# Side-chain swaps in an antibody Fv against a trigger factor C-terminal domain-containing protein

Target sequence: MEDAGNSFAASDKAMLEHFVDQLIDEKGINKTDRLRAELMEKVSDTVMTEILMNLPDYLLDKINAAYDENTASEELIEGIVRESGIDTETITKNALINFRESFLA

Starting Fv: VH: EVQLVQSGAEVKKPGSSVKVSCKASGGIFRDFVISWVRQAPGQGLEWMGGIVVASGRANYAQKFQGRVTITADESTSTAYMELSSLRSEDTAVYYCARSLREIDAQLQSWGQGTLVTVSS VL: NFMLTQPHSVSESPGKTVTISCTRSSGSLERPYLYWYQQRPGSAPTTVIYRGSRRPSGVPDRFSGSIDSSSNSASLTISGLKTEDEADYYCQSYDNSPGIVVFGGGTKLTVL

Predicted complex (target, then binder):
Amino acid sequence: MEDAGNSFAASDKAMLEHFVDQLIDEKGINKTDRLRAELMEKVSDTVMTEILMNLPDYLLDKINAAYDENTASEELIEGIVRESGIDTETITKNALINFRESFLA
Amino acid sequence: EVQLVQSGAEVKKPGSSVKVSCKASGGIFRDFVISWVRQAPGQGLEWMGGIVVASGRANYAQKFQGRVTITADESTSTAYMELSSLRSEDTAVYYCARSLREIDAQLQSWGQGTLVTVSS
Amino acid sequence: NFMLTQPHSVSESPGKTVTISCTRSSGSLERPYLYWYQQRPGSAPTTVIYRGSRRPSGVPDRFSGSIDSSSNSASLTISGLKTEDEADYYCQSYDNSPGIVVFGGGTKLTVL
Repeated sequence: MEDAGNSFAASDKAMLEHFVDQLIDEKGINKTDRLRAELMEKVSDTVMTEILMNLPDYLLDKINAAYDENTASEELIEGIVRESGIDTETITKNALINFRESFLA
Repeated sequence: EVQLVQSGAEVKKPGSSVKVSCKASGGIFRDFVISWVRQAPGQGLEWMGGIVVASGRANYAQKFQGRVTITADESTSTAYMELSSLRSEDTAVYYCARSLREIDAQLQSWGQGTLVTVSS
Repeated sequence: NFMLTQPHSVSESPGKTVTISCTRSSGSLERPYLYWYQQRPGSAPTTVIYRGSRRPSGVPDRFSGSIDSSSNSASLTISGLKTEDEADYYCQSYDNSPGIVVFGGGTKLTVL
């Protein structure tokens, strides 16, 4: 079941859950609900940062202004990312590779 | 506009701890990442760590891992940095600074700084 | 992780142009993760360049930033140098995995 409250990563939630479960298994540490939730949040934040940093500057400025004006929403940010046409799939894959390398190091 | 106001200067003995506060006004505190950056006299800026307020998750520079604790209290819009086992080389001005959660690593707003002096 | 190396000091006469470099030791220096700060004595730093080349509102257009990927370095260029530009300048970058901030060692700009 998809978590409707998870903004950018919502369409890929199951993939991120699988990725996190695999990371925990690879590290050989005790898999708890708390650890799993913490890693899901860290991974989601990392992916979101990479997606947003790949936006053209004027669109990132638009998001920053929306936060300053308290008008930011998941819908606004998703729409801006979609409008930009950036390759979120490739960006996400690369972010996950880098996260894995950092986590297992 | 976001403003960060820090607690006042402190004089501490070696081996003790210090806890500096950073109260935010303006913006939505939950959206912030609060970083702590120190500057010893005549020296450069040194990042100590930061906290994502929404999650309460902190990251620390390796140099400070184990001695620094960064926390945030959403009810008071205040972040804290506690540094333990103080030594004379910890004498510095300690700044808090904020960026927006995961959008931009720019330290957009800075506190006024808190001088911590560690002397015997 | 990586280091950002800046010259310790630079100096130049009013009206001239100065360039301050910032070189990343390992990994690629990427424009979205590159910032420049100005710090006057006794004050907190303030942003003069963000995302490699952008100026915040209120920063004069004589401040500019660039990145040279072949040398893995960034430059802050200040043209039409004024005595009020005398300050310390820091570059800053970010490593998203694991989520750490890195500062350059700082450059003292003297306007003679």

The target is a trigger factor C-terminal domain-containing protein from Candidatus Saccharibacteria. The site is mostly helical and mixes acidic residues (Glu41, Asp45, Glu50, Asp57, Asp61) with nonpolar surface (Met48, Met53, Leu60, Tyr67).

Antibody residues are labelled heavy or light, and numbering runs sequentially along each chain. All structures and binding outcomes here are computed, not measured. Each design is built on and compared with the current lead, initially the starting Fv.

## Light Tyr33Ala

Light Tyr33 in CDR-L1 hydrogen bonds to target Glu50 and rests against Met53. With alanine here, predicted affinity is lower. No reliable pose emerges, but a methyl group probably cannot replace either the hydroxyl's bond or the ring's packing.

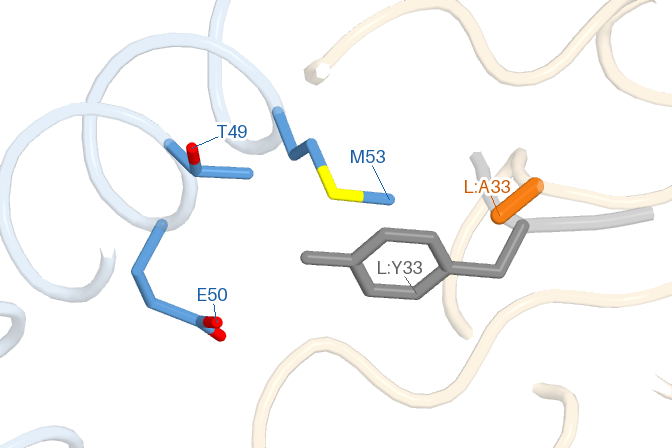
Light Tyr33Ala, with the old side chain gray, the new one orange, and target Thr49, Glu50 and Met53 blue. Here and below, any dashes link polar atoms that lie close in one sampled model; only those that persist from model to model count as bonds in the text.

## Light Arg54Lys

In CDR-L2, light Arg54 lies against target Asp57 and forms a salt bridge with Asp61. The lysine design ranks worse, and its placement is uncertain. Since the charge is preserved, arginine's reach or its broad guanidinium group may matter.

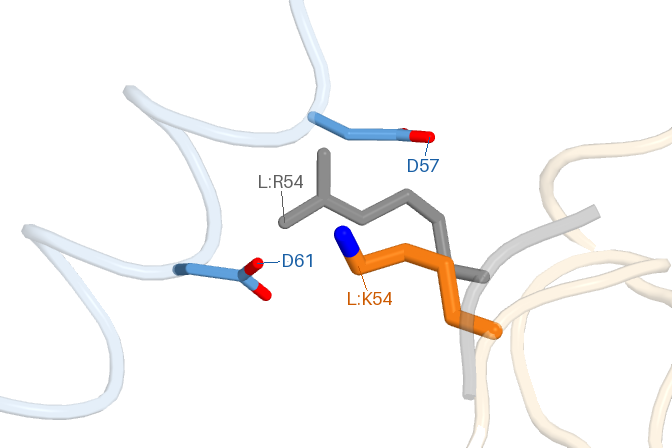
Light Arg54Lys beside target Asp57 and Asp61.

## Light Arg54His

Histidine now replaces the same arginine next to target Asp57 and Asp61. Predicted affinity is far lower. The new contacts cannot be assigned, but histidine is shorter and mostly neutral, so it plausibly gives up both reach and charge.

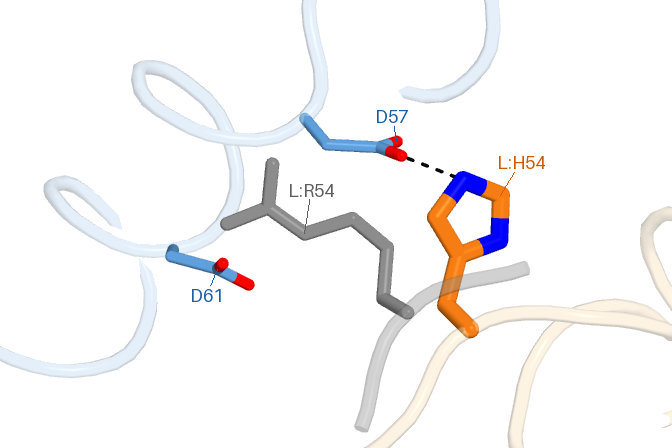
Light Arg54His beside target Asp57 and Asp61.

## Light Tyr33Lys

This swap puts a positive charge where light Tyr33 meets target Glu50 and Met53. The design is predicted to bind far worse and has no dependable pose. Taken with alanine, this suggests that the hydroxyl-bearing ring supplies a fit that charge alone cannot.

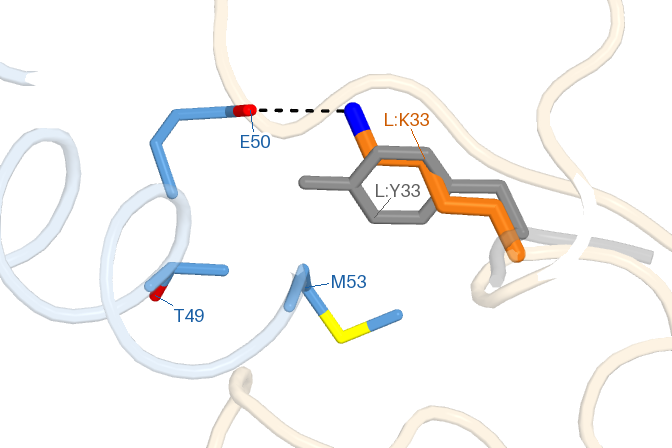
Light Tyr33Lys with target Thr49, Glu50 and Met53.

## Heavy Ser55Asn

Heavy Ser55 in CDR-H2 only grazes target Glu41. Asparagine ranks about the same, so serine stays. The amide contacts target Glu41 and hydrogen bonds to it and Asp45, while light Arg51 loses its packing against target Asp57. The new bonds may do little more than replace bonds to water.

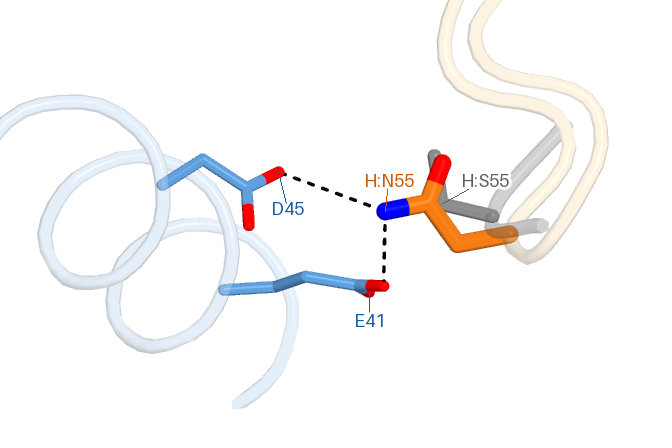
Heavy Ser55Asn near target Glu41 and Asp45.

## Light Arg51Asn

Light Arg51 in CDR-L2 forms salt bridges with target Asp57 and Asp61, hydrogen bonds to the Asp57 backbone, and lies against Asp57 and Leu60. Swapping in asparagine leaves predicted affinity far lower. The pose is unresolved, though a short neutral amide is unlikely to sustain that network.

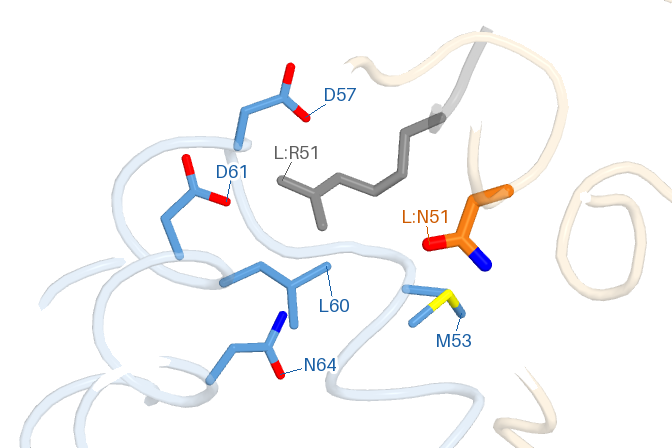
Light Arg51Asn among target Met53, Asp57, Leu60, Asp61 and Asn64.

## Light Ser97Glu

In CDR-L3, light Ser97 lightly brushes target Thr46, Asn98, Phe99 and Ser102. The glutamate design is predicted to bind worse and cannot be placed with confidence. Such faint contacts do not explain the drop, although a larger, charged side chain may be hard to accommodate.

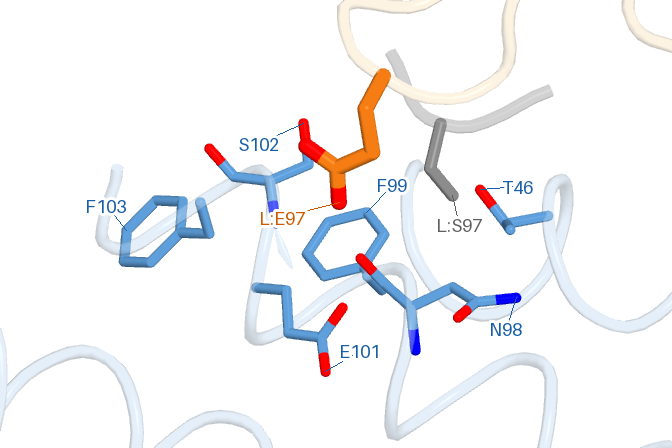
Light Ser97Glu laid onto the earlier design's pose, near target Thr46, Asn98, Phe99 and Ser102.

## Heavy Arg57Trp

Heavy Arg57 in CDR-H2 leans on target Lys42. With tryptophan, predicted affinity is essentially unchanged, and the swap is not kept. The ring also rests on target Lys42, while light Arg51 stops packing against target Asp57. Positive charge seems dispensable at heavy position 57.

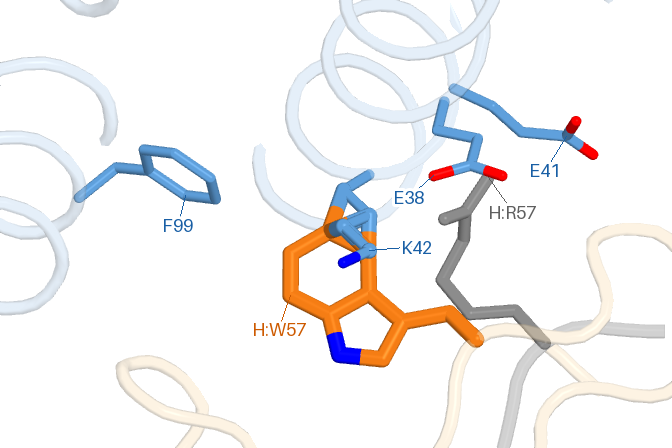
Heavy Arg57Trp with target Glu38, Glu41, Lys42 and Phe99.

## Heavy Asp31Ile

Heavy Asp31 in CDR-H1 sits against target Tyr67. Isoleucine ranks far worse, with no trustworthy pose. The original contact does not account for so large an effect; perhaps the branched, nonpolar side chain disturbs the loop.

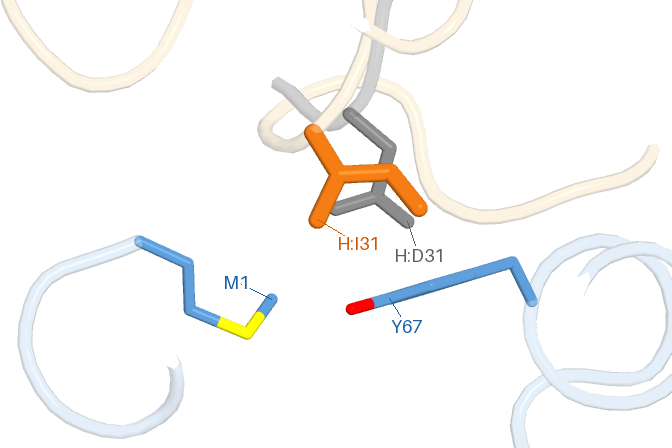
Heavy Asp31Ile with target Met1 and Tyr67.

## Light Arg51Pro

Proline replaces the light-chain arginine that engages target Asp57, Leu60 and Asp61. This design is predicted to bind far worse, and its binding geometry is unclear. As with asparagine, losing the salt bridges is a likely cause, and proline may also strain the backbone.

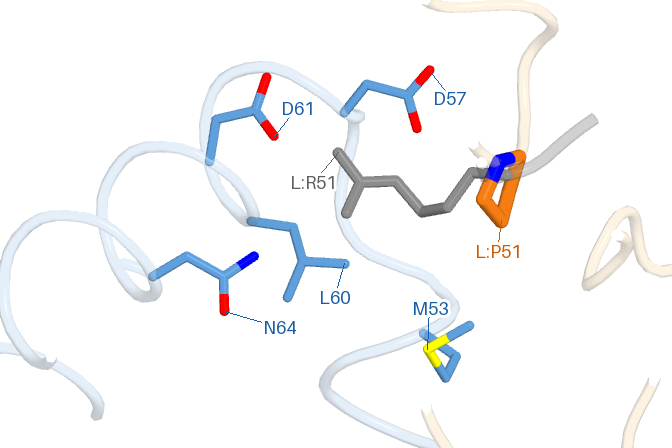
Light Arg51Pro laid onto the earlier design's pose, near target Asp57, Leu60 and Asp61.

## Light Asn96Tyr

Light Asn96 in CDR-L3 nestles against target Thr46 and Thr49, hydrogen bonding to the Thr46 backbone and to Glu50. Predicted affinity is far lower with tyrosine. There is no reliable pose to inspect, but the ring is probably too bulky to reproduce the amide's close bonds.

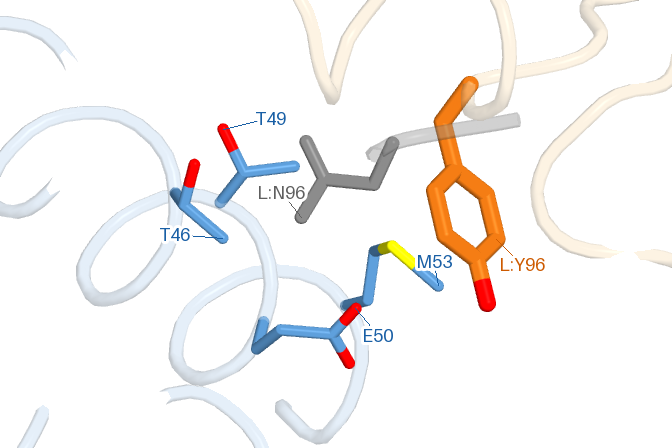
Light Asn96Tyr among target Thr46, Thr49, Glu50 and Met53.

## Heavy Arg57Lys

This swap keeps the positive charge where heavy Arg57 touches target Lys42. It ranks far worse, and the complex is poorly defined. The contacts offer no clear explanation, especially since tryptophan is tolerated here.

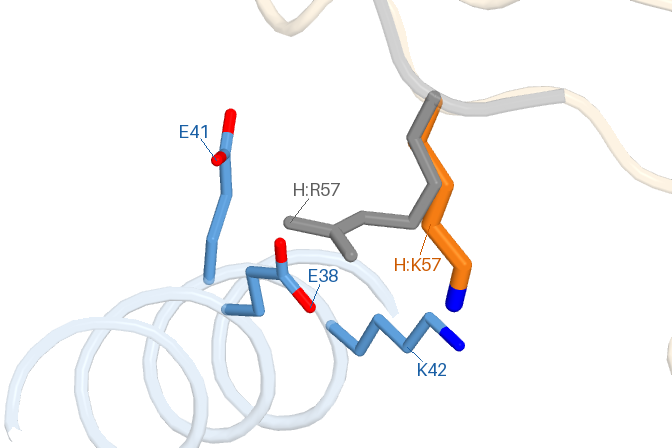
Heavy Arg57Lys laid onto the earlier design's pose, near target Glu38, Glu41 and Lys42.

## Heavy Glu102Tyr

Heavy Glu102 in CDR-H3 presses against target Asp45, putting like charges close together. The tyrosine design is predicted to bind far better and becomes the current lead.

Heavy Tyr102 packs against target Asp45 and Met48, and its backbone hydrogen bonds to Thr49. Target Glu41 gains a salt bridge from heavy Arg101 and contact with heavy Arg57. Heavy Ile103 reaches target Asn64, while light Arg51 loses its packing on target Asp57. The gain probably comes from removing repulsion and adding aromatic surface, effects this swap cannot separate.

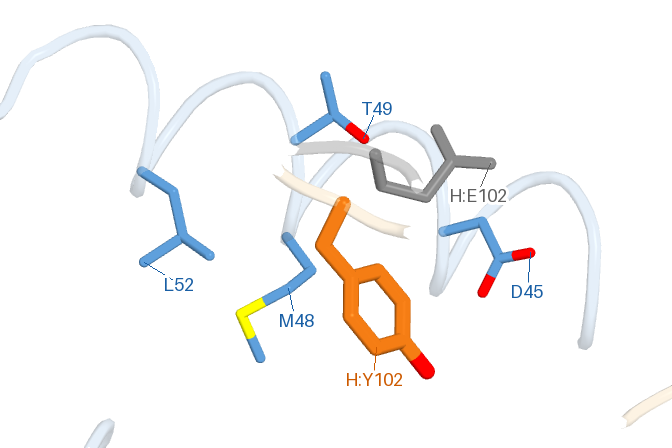
Heavy Glu102Tyr with target Asp45, Met48, Thr49 and Leu52.

## Heavy Ser55Glu

In the current lead, heavy Ser55 touches target Glu41 and hydrogen bonds to it. Glutamate ranks worse. It keeps the contact but trades the bond for a close approach of negative charges. Repulsion is the likely cost, consistent with neutral asparagine being tolerated earlier.

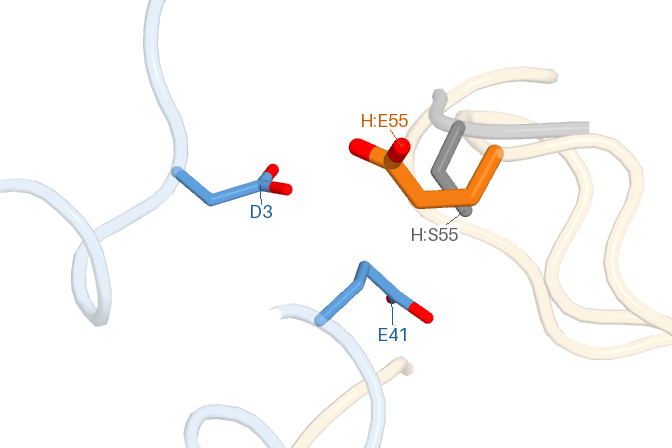
Heavy Ser55Glu with target Asp3 and Glu41.

## Heavy Arg101Pro

Heavy Arg101 in CDR-H3 now forms salt bridges with target Glu41 and Asp45. With proline, predicted affinity is far lower. The new residue makes no consistent target contact, and heavy Arg57 loses its packing against target Lys42. Lost charge pairing probably explains much of this, possibly alongside a change in loop shape.

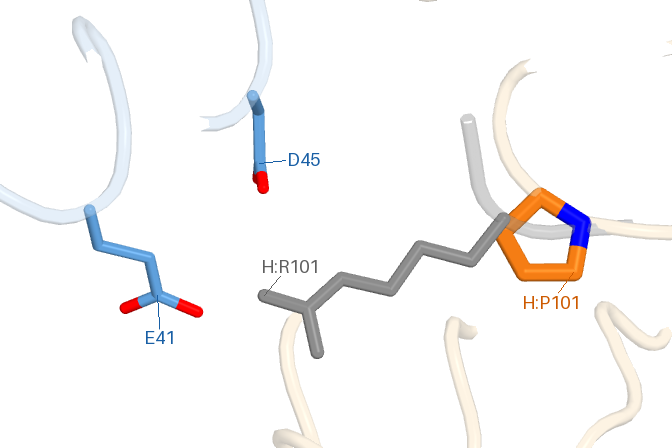
Heavy Arg101Pro beside target Glu41 and Asp45.

## Heavy Asp104Pro

Further along CDR-H3, heavy Asp104 makes only glancing contact with target Met53 and Asn64. Predicted affinity is higher with proline, which joins heavy Tyr102 in the current lead.

Heavy Pro104 rests on target Thr49, and the backbone of light Pro98 gains a hydrogen bond to target Lys42. Meanwhile, heavy Ile103 gives up packing against target Leu52, Ile63 and Asn64. Proline may hold the loop in a useful shape, and removing a negative charge near an acidic surface may also help.

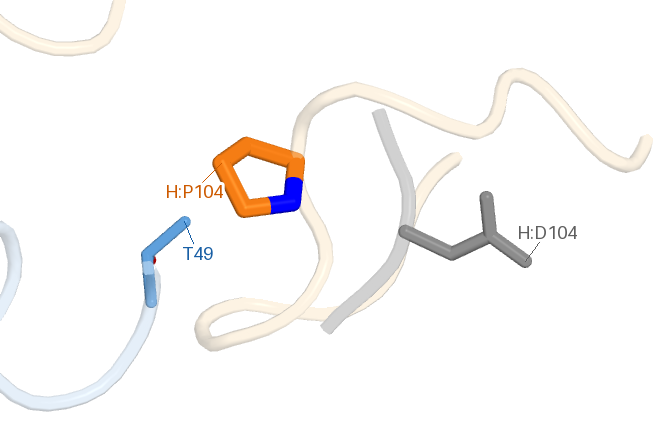
Heavy Asp104Pro beside target Thr49, with the old binder laid onto the new pose.

## Heavy Arg57Thr

In the current lead, heavy Arg57 contacts target Glu41 and Lys42 and forms salt bridges with Glu41 and Asp45. Threonine ranks about level, so arginine stays.

Heavy Thr57 lies against target Glu38, Glu41 and Lys42, while heavy Asn59 and the heavy Ala58 backbone gain hydrogen bonds to that lysine. Light Pro98 loses its bond to it, and heavy Ser55 trades its bond to target Glu41 for packing. A close approach between light Glu30 and target Glu50 also disappears. These changes may roughly cancel.

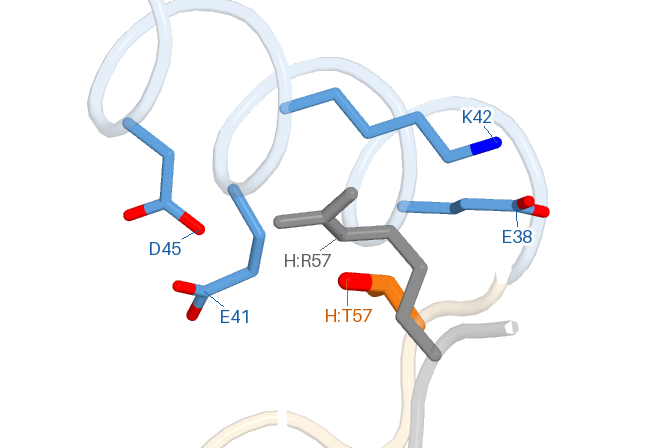
Heavy Arg57Thr among target Glu38, Glu41, Lys42 and Asp45.

## The final design

The best design carries heavy Glu102Tyr and heavy Asp104Pro, with the light chain unchanged. It ranks far better than the start, and its interface is predicted with confidence.

Final Fv: VH: EVQLVQSGAEVKKPGSSVKVSCKASGGIFRDFVISWVRQAPGQGLEWMGGIVVASGRANYAQKFQGRVTITADESTSTAYMELSSLRSEDTAVYYCARSLRYIPAQLQSWGQGTLVTVSS VL: NFMLTQPHSVSESPGKTVTISCTRSSGSLERPYLYWYQQRPGSAPTTVIYRGSRRPSGVPDRFSGSIDSSSNSASLTISGLKTEDEADYYCQSYDNSPGIVVFGGGTKLTVL

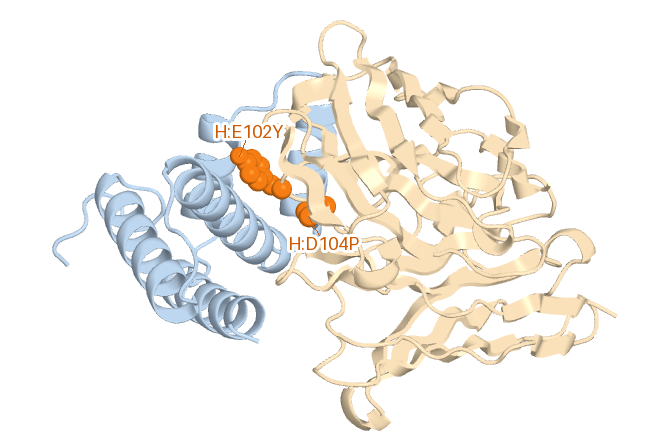
The final complex, with the target pale blue, the binder pale orange, and the heavy Glu102Tyr and Asp104Pro side chains as orange spheres.

## What this target wants from a binder

The predictions favor arginines facing the acidic patches: heavy Arg101 at target Glu41 and Asp45, and light Arg51 and Arg54 at target Asp57 and Asp61. Even lysine falls short at light position 54.

Between those patches, they favor aromatic packing and well-placed hydrogen bonds. That means heavy Tyr102 against target Asp45 and Met48, light Tyr33 against target Glu50 and Met53, and compact light Asn96 beside target Thr46 and Glu50. Proline suits heavy position 104, next to target Thr49, but is disfavored in place of light Arg51 or heavy Arg101.

Heavy position 55 tolerates asparagine, and heavy position 57 tryptophan or threonine, without a predicted gain. The predictions argue against glutamate at heavy positions 55 and 102, where it faces target carboxylates. For less clear reasons, they also disfavor light Glu97, heavy Ile31 and heavy Lys57.